# Recognizing a Loop-Rich Surface on a Ycf48/Hcf136-like Protein

A surface made mostly of loops poses a mixed chemical problem. Aromatic and aliphatic side chains lie among charged groups and exposed backbone, so a binder must cover the nonpolar parts without leaving buried polar atoms short of partners. The target here presents such a surface. It is a photosynthesis system II assembly factor Ycf48/Hcf136-like domain-containing protein from a candidate division TA06 bacterium, and the sequence may represent just one domain.

Target sequence: MSKRGLVVLGVMLLFLATPVRPGGVDSDPKHLPDTHRKLNGVCTVTEALTWAVGDSGIILRRGGSPAWQPVDVAGIVQEHWDFHGVSFLNSNIGWVVGEKNGDPNSHLGIVLKTTNGGQTWFISWPSPPPGVRAIPFSDIHFANQRHGWITAGEKYMLRTNDGGYTWVWMLTEGRGG

The binder is an antibody Fv with heavy (HC) and light (LC) chains. Numbering is sequential along each chain, and residues without a chain label belong to the target.

Starting design: VH: EVQLQQSGAELVKPGASVKLSCTASGFTLYYYYMHWVKQRPEQGLEWIGRIIPAVGNIKYDPKFQGKATITADTSSNTAYLQLSSLTSEDTAVYYCARDPLMQYWGQGTTLTVSS VL: DIVLTQSQKFMSTSVGDRVSVTCKASQNLDFVVAWYQQKPGQSPKALIYSADLRESGVPDRFTGSGSGTDFTLTISNVQSEDLAEYFCQQHFNELPTFGGGTKLEIK

Structure prediction before any mutation:
Amino acid sequence: MSKRGLVVLGVMLLFLATPVRPGGVDSDPKHLPDTHRKLNGVCTVTEALTWAVGDSGIILRRGGSPAWQPVDVAGIVQEHWDFHGVSFLNSNIGWVVGEKNGDPNSHLGIVLKTTNGGQTWFISWPSPPPGVRAIPFSDIHFANQRHGWITAGEKYMLRTNDGGYTWVWMLTEGRGG
Amino acid sequence: EVQLQQSGAELVKPGASVKLSCTASGFTLYYYYMHWVKQRPEQGLEWIGRIIPAVGNIKYDPKFQGKATITADTSSNTAYLQLSSLTSEDTAVYYCARDPLMQYWGQGTTLTVSS
Amino acid sequence: DIVLTQSQKFMSTSVGDRVSVTCKASQNLDFVVAWYQQKPGQSPKALIYSADLRESGVPDRFTGSGSGTDFTLTISNVQSEDLAEYFCQQHFNELPTFGGGTKLEIK
Repeated sequence: MSKRGLVVLGVMLLFLATPVRPGGVDSDPKHLPDTHRKLNGVCTVTEALTWAVGDSGIILRRGGSPAWQPVDVAGIVQEHWDFHGVSFLNSNIGWVVGEKNGDPNSHLGIVLKTTNGGQTWFISWPSPPPGVRAIPFSDIHFANQRHGWITAGEKYMLRTNDGGYTWVWMLTEGRGG
Repeated sequence: EVQLQQSGAELVKPGASVKLSCTASGFTLYYYYMHWVKQRPEQGLEWIGRIIPAVGNIKYDPKFQGKATITADTSSNTAYLQLSSLTSEDTAVYYCARDPLMQYWGQGTTLTVSS
Repeated sequence: DIVLTQSQKFMSTSVGDRVSVTCKASQNLDFVVAWYQQKPGQSPKALIYSADLRESGVPDRFTGSGSGTDFTLTISNVQSEDLAEYFCQQHFNELPTFGGGTKLEIK
């Protein structure tokens, strides 16, 4: 038997067993896949459950294992959206917000909602007021399953009282009127 | 003002296809939900599906999968419902409605499927 | 499918009365219920969303209540123009369904 085969197995076992010390960098691709895409938002739900979101359709979930798992959203061209904010109330109910990418003259915002821990998603689409279009959504927070807020562009916040089925647009400028 | 103008009544034979239209005025369809709803006198209201043109996302009730095709043409500000393989069960009034809570409704299009 | 049952198909009342239209769901919907009014020969009109929130321009005499599986639309001080059919609707799972409707007659 070749001694070289044993060295390969030993190296693989060492990677699985070695913790990263505080102040160090964990560069193990099995813990966080190399996406070459910017991460923009993070939400820790419990000690064992964290979500992260980023550019070009990245949604990542870490729960029940040490590795981050990519999450797919059916019904959209996922890589056409940059995700900026994520808010989960518990392991099941959560929201992701972002903007359409690839057109510098269009920053159309989107809201995604799950009620089953990211297994399926549906679009919680805020209808814009007249004359308002192409506004990115940057952050989202929910206090409970009905009441939440979104920051949108330079001038708006959105509020929901029904879990994101409808939204009220609130203008944050013009208080000197 | 927000208005949804639907195409006129249709009389078609079983096995044919039909394409119903819903033209928006007072808003740009691209940025809004558009729903389609079927109404029969004894069966009430049935949601068929909806489109969000800005996302290119379409959702159907499973009962209408393969029967209905929802599209939108943003250059004409018009949504469409195509119904295929028509039967007497497709005889109904069809409505378009805007937004997730269906706050704005078209006037309805009567479809009659008769041999 | 989530089934919404409106047990009364017809109700008869007089101007000035108070009536309640009920809607029972086959599962817990929390608050994700809407109410629609359809007058004869007209398209449906939204009245109530999220069980108890009134649409803009809807008179105060229309109130929604309930949560979970039992929902009610109450019309106080009924007017002659309230002659209509009333439907509940749910959006709980992104597959909306409607109740069978309740026709309100005004004496």

All structures are computer models, and every effect on binding is predicted from them rather than measured.

At the outset, HC CDR-H1 and CDR-H2 cover a largely nonpolar patch that includes I76, W81, I123, W125 and P128. The LC meets F122 and a more polar region around R146, D162 and Y165. Each design is made from, and compared with, the best design so far.

## 1. HC N57→F

HC N57→F is predicted to be strongly deleterious. The CDR-H2 asparagine hydrogen-bonds to the backbone of G75 and rests against I123, whereas the phenylalanine variant cannot be placed reliably on the target. A phenyl ring is larger and cannot make that bond, and either difference could be responsible. HC N57 stays.

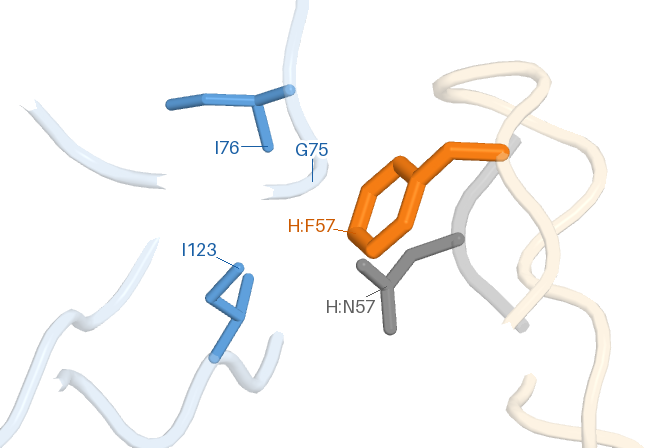
HC N57→F near G75, I76 and I123, with the old side chain in gray, the new one in orange and target residues in blue. In every panel, a dashed line is a polar contact in that particular model; only those that persist from model to model count as bonds in the text.

## 2. LC Y49→N

With the framework mutation LC Y49→N, predicted affinity decreases. Both side chains only graze D162 and T166, so the contacts offer little explanation. The ring may support neighboring loops, and the tyrosine is retained.

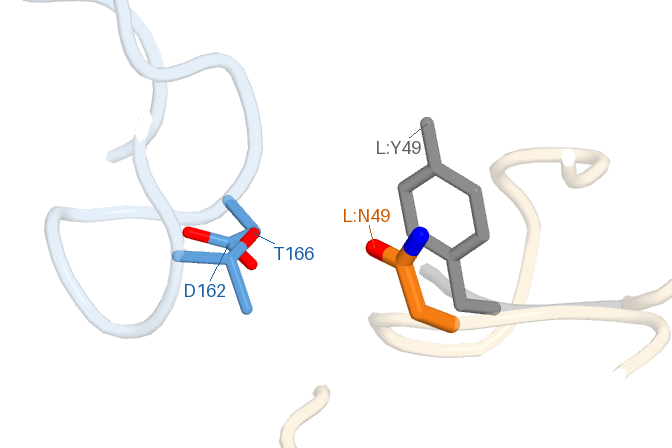
LC Y49→N beside D162 and T166.

## 3. LC F31→W

LC F31→W brings a large increase in predicted affinity. In CDR-L1, the phenylalanine lies against R146 alone. Tryptophan keeps that contact, extends to Q145 and D162, and hydrogen-bonds to the D162 backbone. LC Y49 also settles against T166.

An indole offers a broad face to long polar side chains and carries an NH donor that phenylalanine lacks, which plausibly suits this region. This becomes the best design so far.

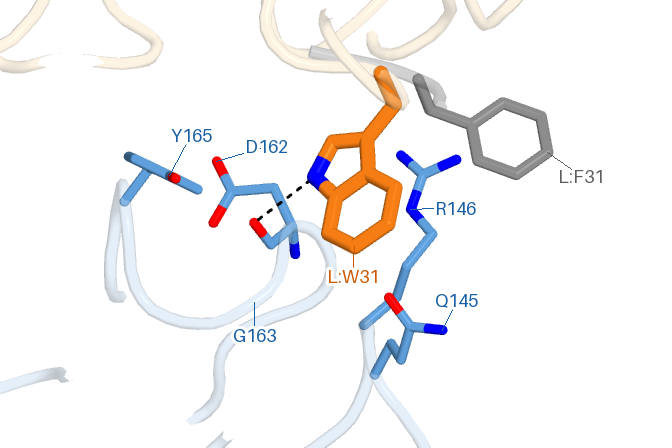
LC F31→W among Q145, R146, D162 and Y165.

## 4. HC I52→L

The mutation HC I52→L is predicted to be beneficial and is carried forward. Both isomers contact I123 and W125 from CDR-H2, and the design improves even though HC D99 loses its hydrogen bond to S127. The contacts do not explain the gain. Leucine branches one carbon farther from the backbone, which may let it fit the same nonpolar surface more comfortably.

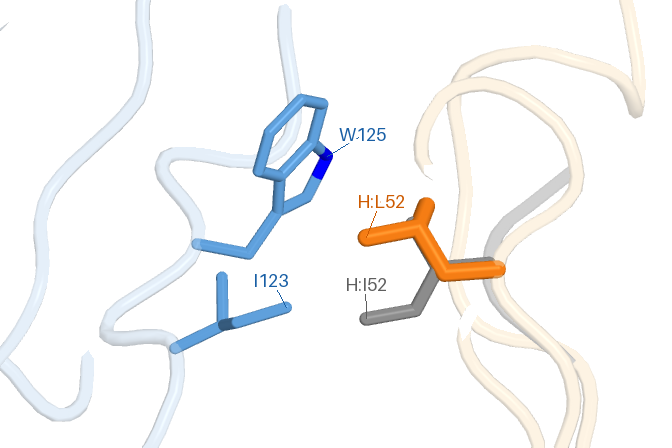
HC I52→L next to I123 and W125.

## 5. HC N57→L

Predicted affinity decreases sharply with HC N57→L. Leucine gives up the G75 hydrogen bond and the I123 contact, meeting W125 instead, and the binder shifts. HC Y31 loses L108 and its backbone bond to W125, while HC L52 leaves I123. New contacts form (HC V2 with P130, HC Y31 with A134, LC V32 with D162) but do not compensate.

Since leucine is close to asparagine in size, this result and design 1 together suggest that the polar amide helps hold the binder in register. The asparagine is kept.

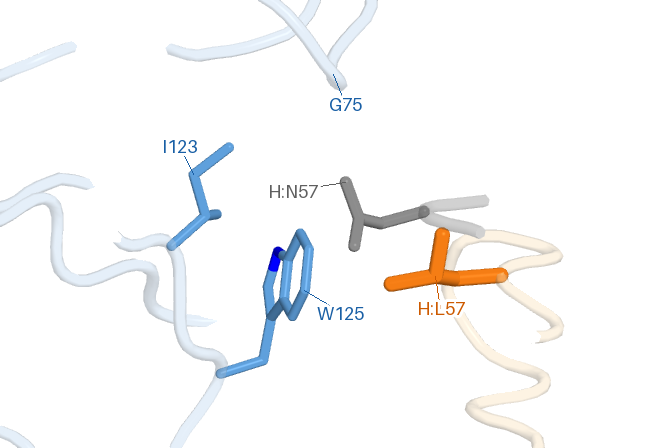
HC N57→L with G75, I123 and W125.

## 6. HC Y30→R, HC Y32→F, LC Y49→G and LC D52→R

Together, HC Y30→R, HC Y32→F, LC Y49→G and LC D52→R are predicted to be highly deleterious. No dependable binding orientation emerges, and none is adopted.

Beforehand, HC Y30 brushes K100, HC Y32 lies against S127 and P128 and hydrogen-bonds to the P128 backbone, LC Y49 touches T166, and LC D52 forms a salt bridge with R146. The mutations remove a hydroxyl, delete a ring and introduce positive charges near K100 and R146. Each is a plausible liability, but their effects cannot be separated.

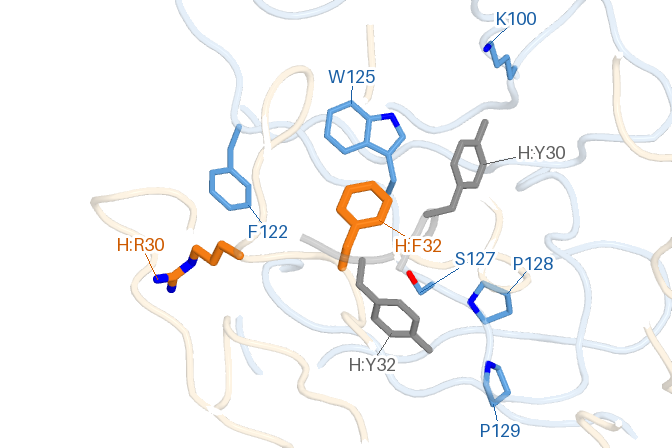
HC Y32→F and HC Y30→R, with K100, W125, S127 and P128.

## 7. LC L29→V

LC L29→V is predicted to be neutral. Neither side chain at this CDR-L1 position makes a steady contact with the target, which probably explains why the smaller one is tolerated. Elsewhere, HC L52 loses touch with I123 at no evident cost. The best design so far keeps its leucine.

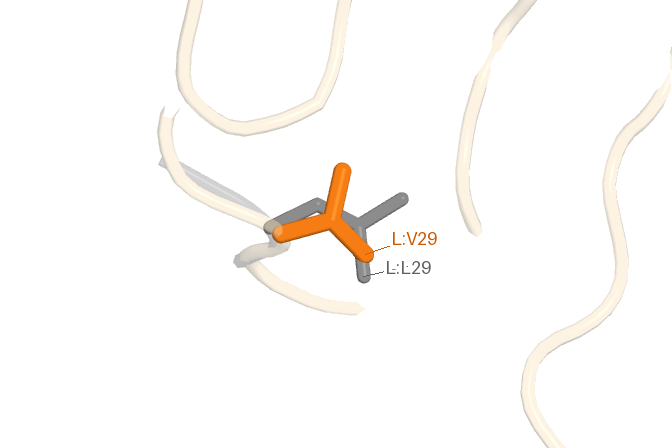
LC L29→V, with no target residue close enough to be drawn.

## 8. HC Y32→F, HC N57→T, HC P100→S and LC H91→L

Combining HC Y32→F, HC N57→T, HC P100→S and LC H91→L causes a steep decrease in predicted affinity, leaving the modelled complex uncertain. The set removes the hydroxyl of HC Y32, which bonds to the P128 backbone, and replaces the amide that reaches G75. It also loosens CDR-H3 at a proline that skims S127 and T166, and takes away the histidine ring beside Y165. No single mutation can be blamed, and all are discarded.

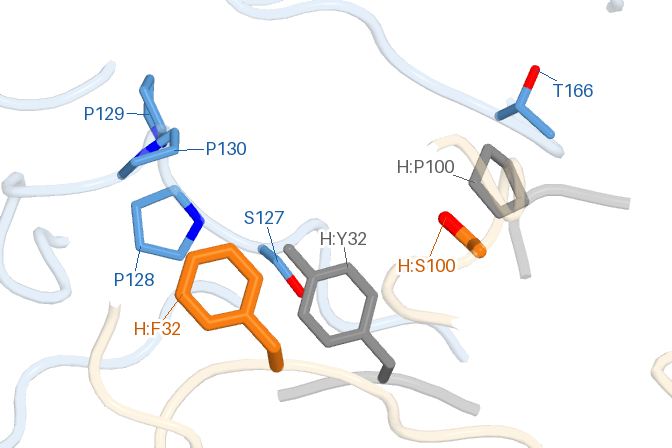
HC Y32→F and HC P100→S near S127, P128 and T166.

## 9. HC V55→P

HC V55→P is predicted to be severely deleterious. The valine nestles among I76, W81, I123 and W125, but with proline the model finds no convincing arrangement. Proline is also small and nonpolar, yet it restricts the backbone and lacks an amide NH. It may therefore distort CDR-H2 where the loop meets this hydrophobic cluster. Valine remains.

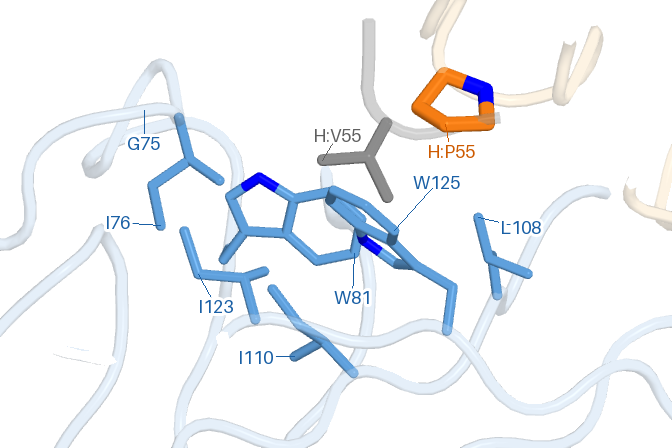
HC V55→P amid I76, W81, I123 and W125.

## 10. HC L52→Y

On introducing HC L52→Y, predicted affinity decreases greatly. Tyrosine keeps W125 but exchanges I123 for L108, and its neighbors rearrange. The backbone bond of HC Y31 moves from W125 to S127, HC Y32 no longer rests on P128, and HC V55 loses I76. HC Y31 gains A134 and HC N57 gains W125.

The ring seems too bulky for the space, finding a new partner at the expense of established ones. Leucine is retained.

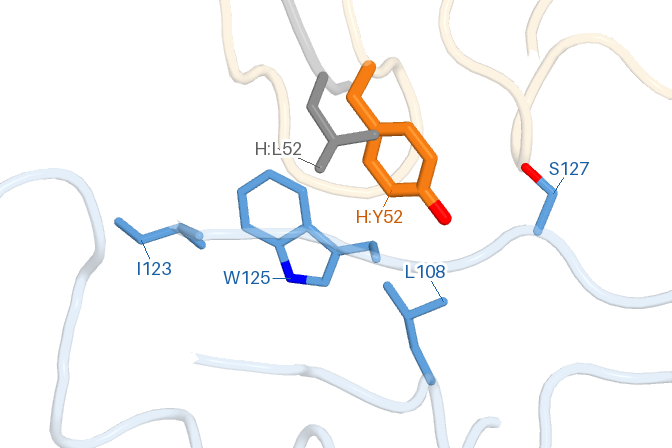
HC L52→Y with L108, I123, W125 and S127.

## 11. HC Y32→R

For HC Y32→R, the predicted effect is strongly deleterious, and the mutation is dropped. The CDR-H1 tyrosine combines contact with S127 and P128 with a hydrogen bond to the P128 backbone, whereas the arginine variant has no well-defined placement. Arginine can donate hydrogen bonds, but a flexible, charged chain is probably a poor substitute for an aromatic face against proline.

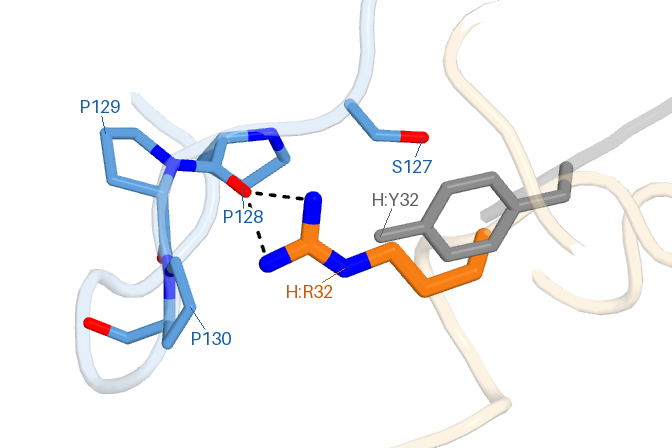
HC Y32→R beside S127, P128 and P129.

## 12. HC Y33→F, HC Q103→K, LC W31→F and LC V32→A

As a group, HC Y33→F, HC Q103→K, LC W31→F and LC V32→A are predicted to be beneficial, giving a new best design so far.

HC Y33 hydrogen-bonds to the I123 and W125 backbone in the starting design, but by this stage it only leans on W125. Phenylalanine contacts both residues. HC position 103 has no steady target contact before or after. LC F31 lacks the tryptophan's bond to D162 but keeps Q145, R146 and D162 and adds Y165, which LC A32 touches as valine did. In addition, HC L101 reaches Y165, LC L53 meets D162, and LC F92 gains a backbone hydrogen bond with Y165.

Smaller side chains may let the LC settle closer around Y165, though no mutation can be credited individually. In particular, the result does not show that phenylalanine beats tryptophan at LC position 31, since the isolated comparison in design 3 favors tryptophan.

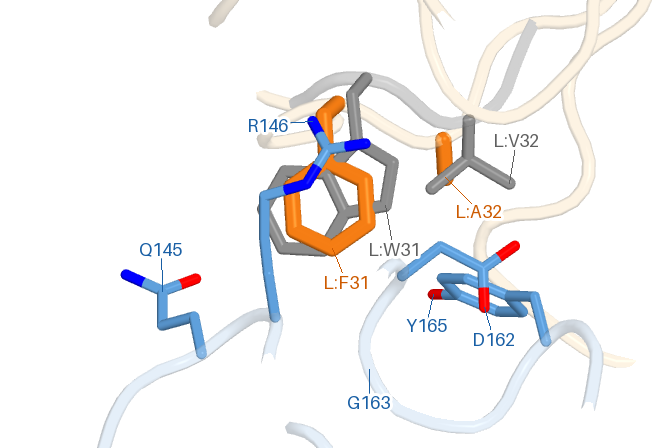
LC W31→F and LC V32→A near Q145, R146, D162 and Y165.

## 13. HC D99→W

Predicted affinity decreases with HC D99→W, so the aspartate stays. This CDR-H3 residue now only skirts S127, and tryptophan makes similarly marginal contact with Y165. HC Y32 meanwhile stops resting against P128. The indole apparently adds bulk without useful contact and may disturb CDR-H1.

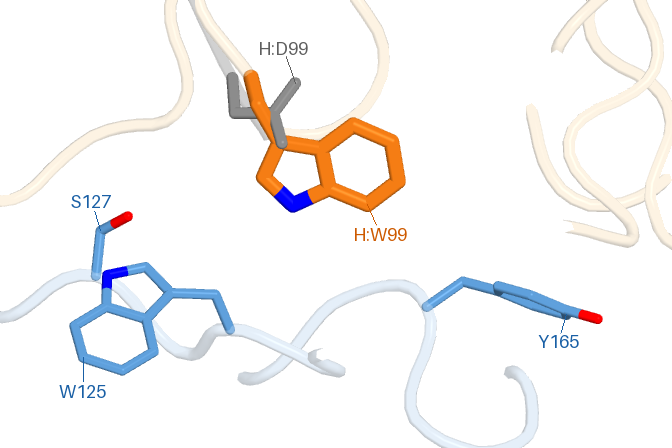
HC D99→W with W125, S127 and Y165.

## 14. LC E94→Q

LC E94→Q leaves predicted affinity essentially unchanged and is not carried forward. Both side chains lie against F122 from CDR-L3, and HC V55 picks up I110 without evident benefit. The F122 contact seems to depend on the shape the two residues share more than on charge.

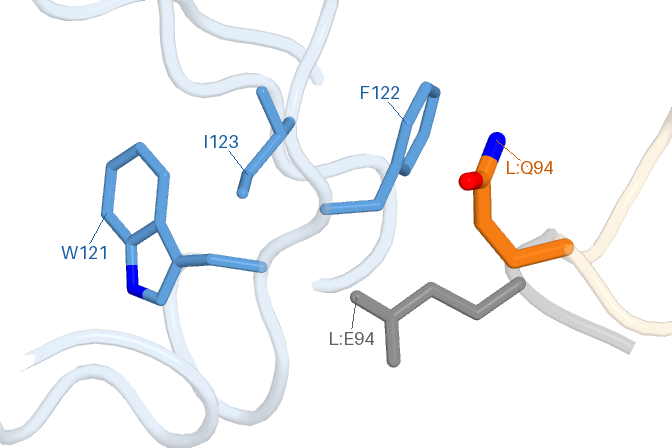
LC E94→Q beside W121, F122 and I123.

## 15. HC L52→T

The substitution HC L52→T is predicted to be deleterious. Leucine at this stage contacts only W125, as does threonine, but the surroundings change. HC Y32 loses both its nonpolar contact and its hydrogen bond with P128, and the HC Y31 backbone bond again moves from W125 to S127. New hydrogen bonds from HC A54 to K100 and from LC E94 to I123 do not offset the losses.

Leucine stays, having outperformed isoleucine, tyrosine and threonine. The position appears to prefer a medium-sized aliphatic side chain without β-branching.

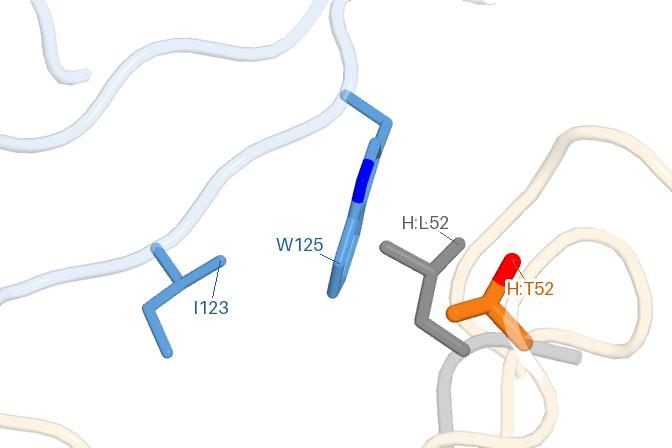
HC L52→T next to I123 and W125.

## 16. HC Y31→L

HC Y31→L is neutral in its predicted effect. Leucine gives up the tyrosine's contacts with L108 and R133 but preserves the P128 contact and the backbone hydrogen bond to W125. The outer contacts of this CDR-H1 ring therefore seem dispensable. With nothing gained, the best design so far is unchanged.

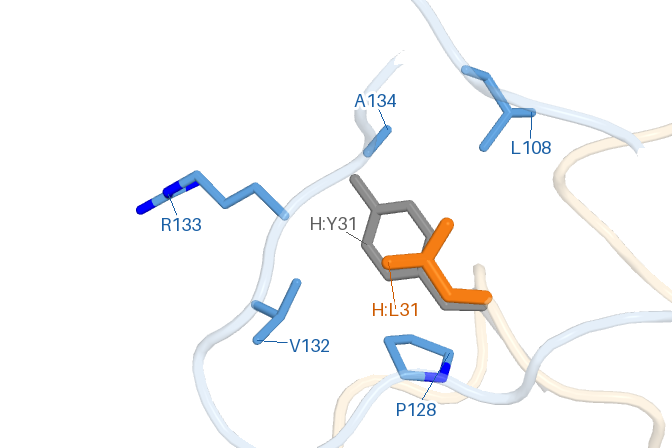
HC Y31→L among L108, P128 and R133.

## 17. HC Y31→K, HC Y32→I, HC L101→Y and LC H91→Y

With HC Y31→K, HC Y32→I, HC L101→Y and LC H91→Y, predicted affinity decreases drastically, and no trustworthy complex is obtained. Both tyrosines beside P128 are lost, and a lysine is introduced where the old ring met R133. Larger rings also replace HC L101, which contacts Y165 and T166, and LC H91, which contacts Y165. Losing HC Y32 is a reasonable suspect given design 11, but repulsion or crowding could contribute. The set is not kept.

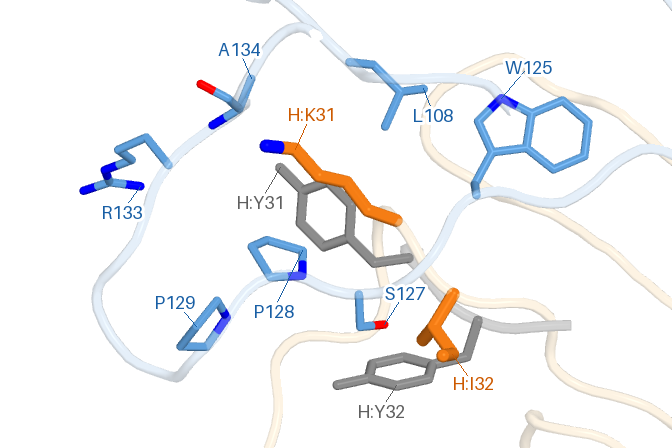
HC Y31→K and HC Y32→I near L108, W125, P128 and R133.

## The best design overall

Design 12 is the best overall, with a confidently modelled interface and much higher predicted affinity than the start. It carries HC Y33→F, HC I52→L, HC Q103→K and LC V32→A, while LC position 31 has returned to phenylalanine.

Final design: VH: EVQLQQSGAELVKPGASVKLSCTASGFTLYYYFMHWVKQRPEQGLEWIGRILPAVGNIKYDPKFQGKATITADTSSNTAYLQLSSLTSEDTAVYYCARDPLMKYWGQGTTLTVSS VL: DIVLTQSQKFMSTSVGDRVSVTCKASQNLDFAVAWYQQKPGQSPKALIYSADLRESGVPDRFTGSGSGTDFTLTISNVQSEDLAEYFCQQHFNELPTFGGGTKLEIK

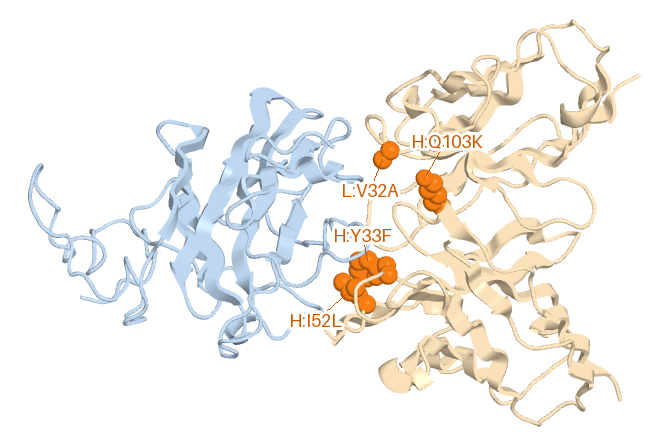
The whole final complex, with the target in pale blue, the binder in pale orange and side chains that differ from the start as orange spheres.

## What this target wants from a binder

On the nonpolar patch, the predictions favor closely fitted side chains: leucine at HC 52 against W125, valine at HC 55 among I76, W81 and W125, and an aromatic ring at HC 33. Two flanking residues appear to fix the register through hydrogen bonds to the target backbone, HC N57 with G75 and HC Y32 with P128. Every design that replaces either is predicted to bind far more weakly.

On the polar side, the predictions favor an aromatic residue at LC 31 across Q145, R146 and D162, either tryptophan or, with the accompanying mutations of design 12, phenylalanine. They also favor keeping LC Y49. In the best model, LC D52 pairs with R146, LC S50 hydrogen-bonds to R146 and D162, and HC L101, LC A32, LC H91 and LC F92 surround Y165, although none of these is tested alone.

Conservative changes at LC 29 and LC 94, and leucine at HC 31, make little predicted difference. The predictions disfavor hydrophobic replacements at HC 57, arginine at HC 32, proline at HC 55, bulky rings at HC 52 or HC 99, and a small polar residue at HC 52. Extra contacts tend not to pay when they displace those at G75, W125 and P128.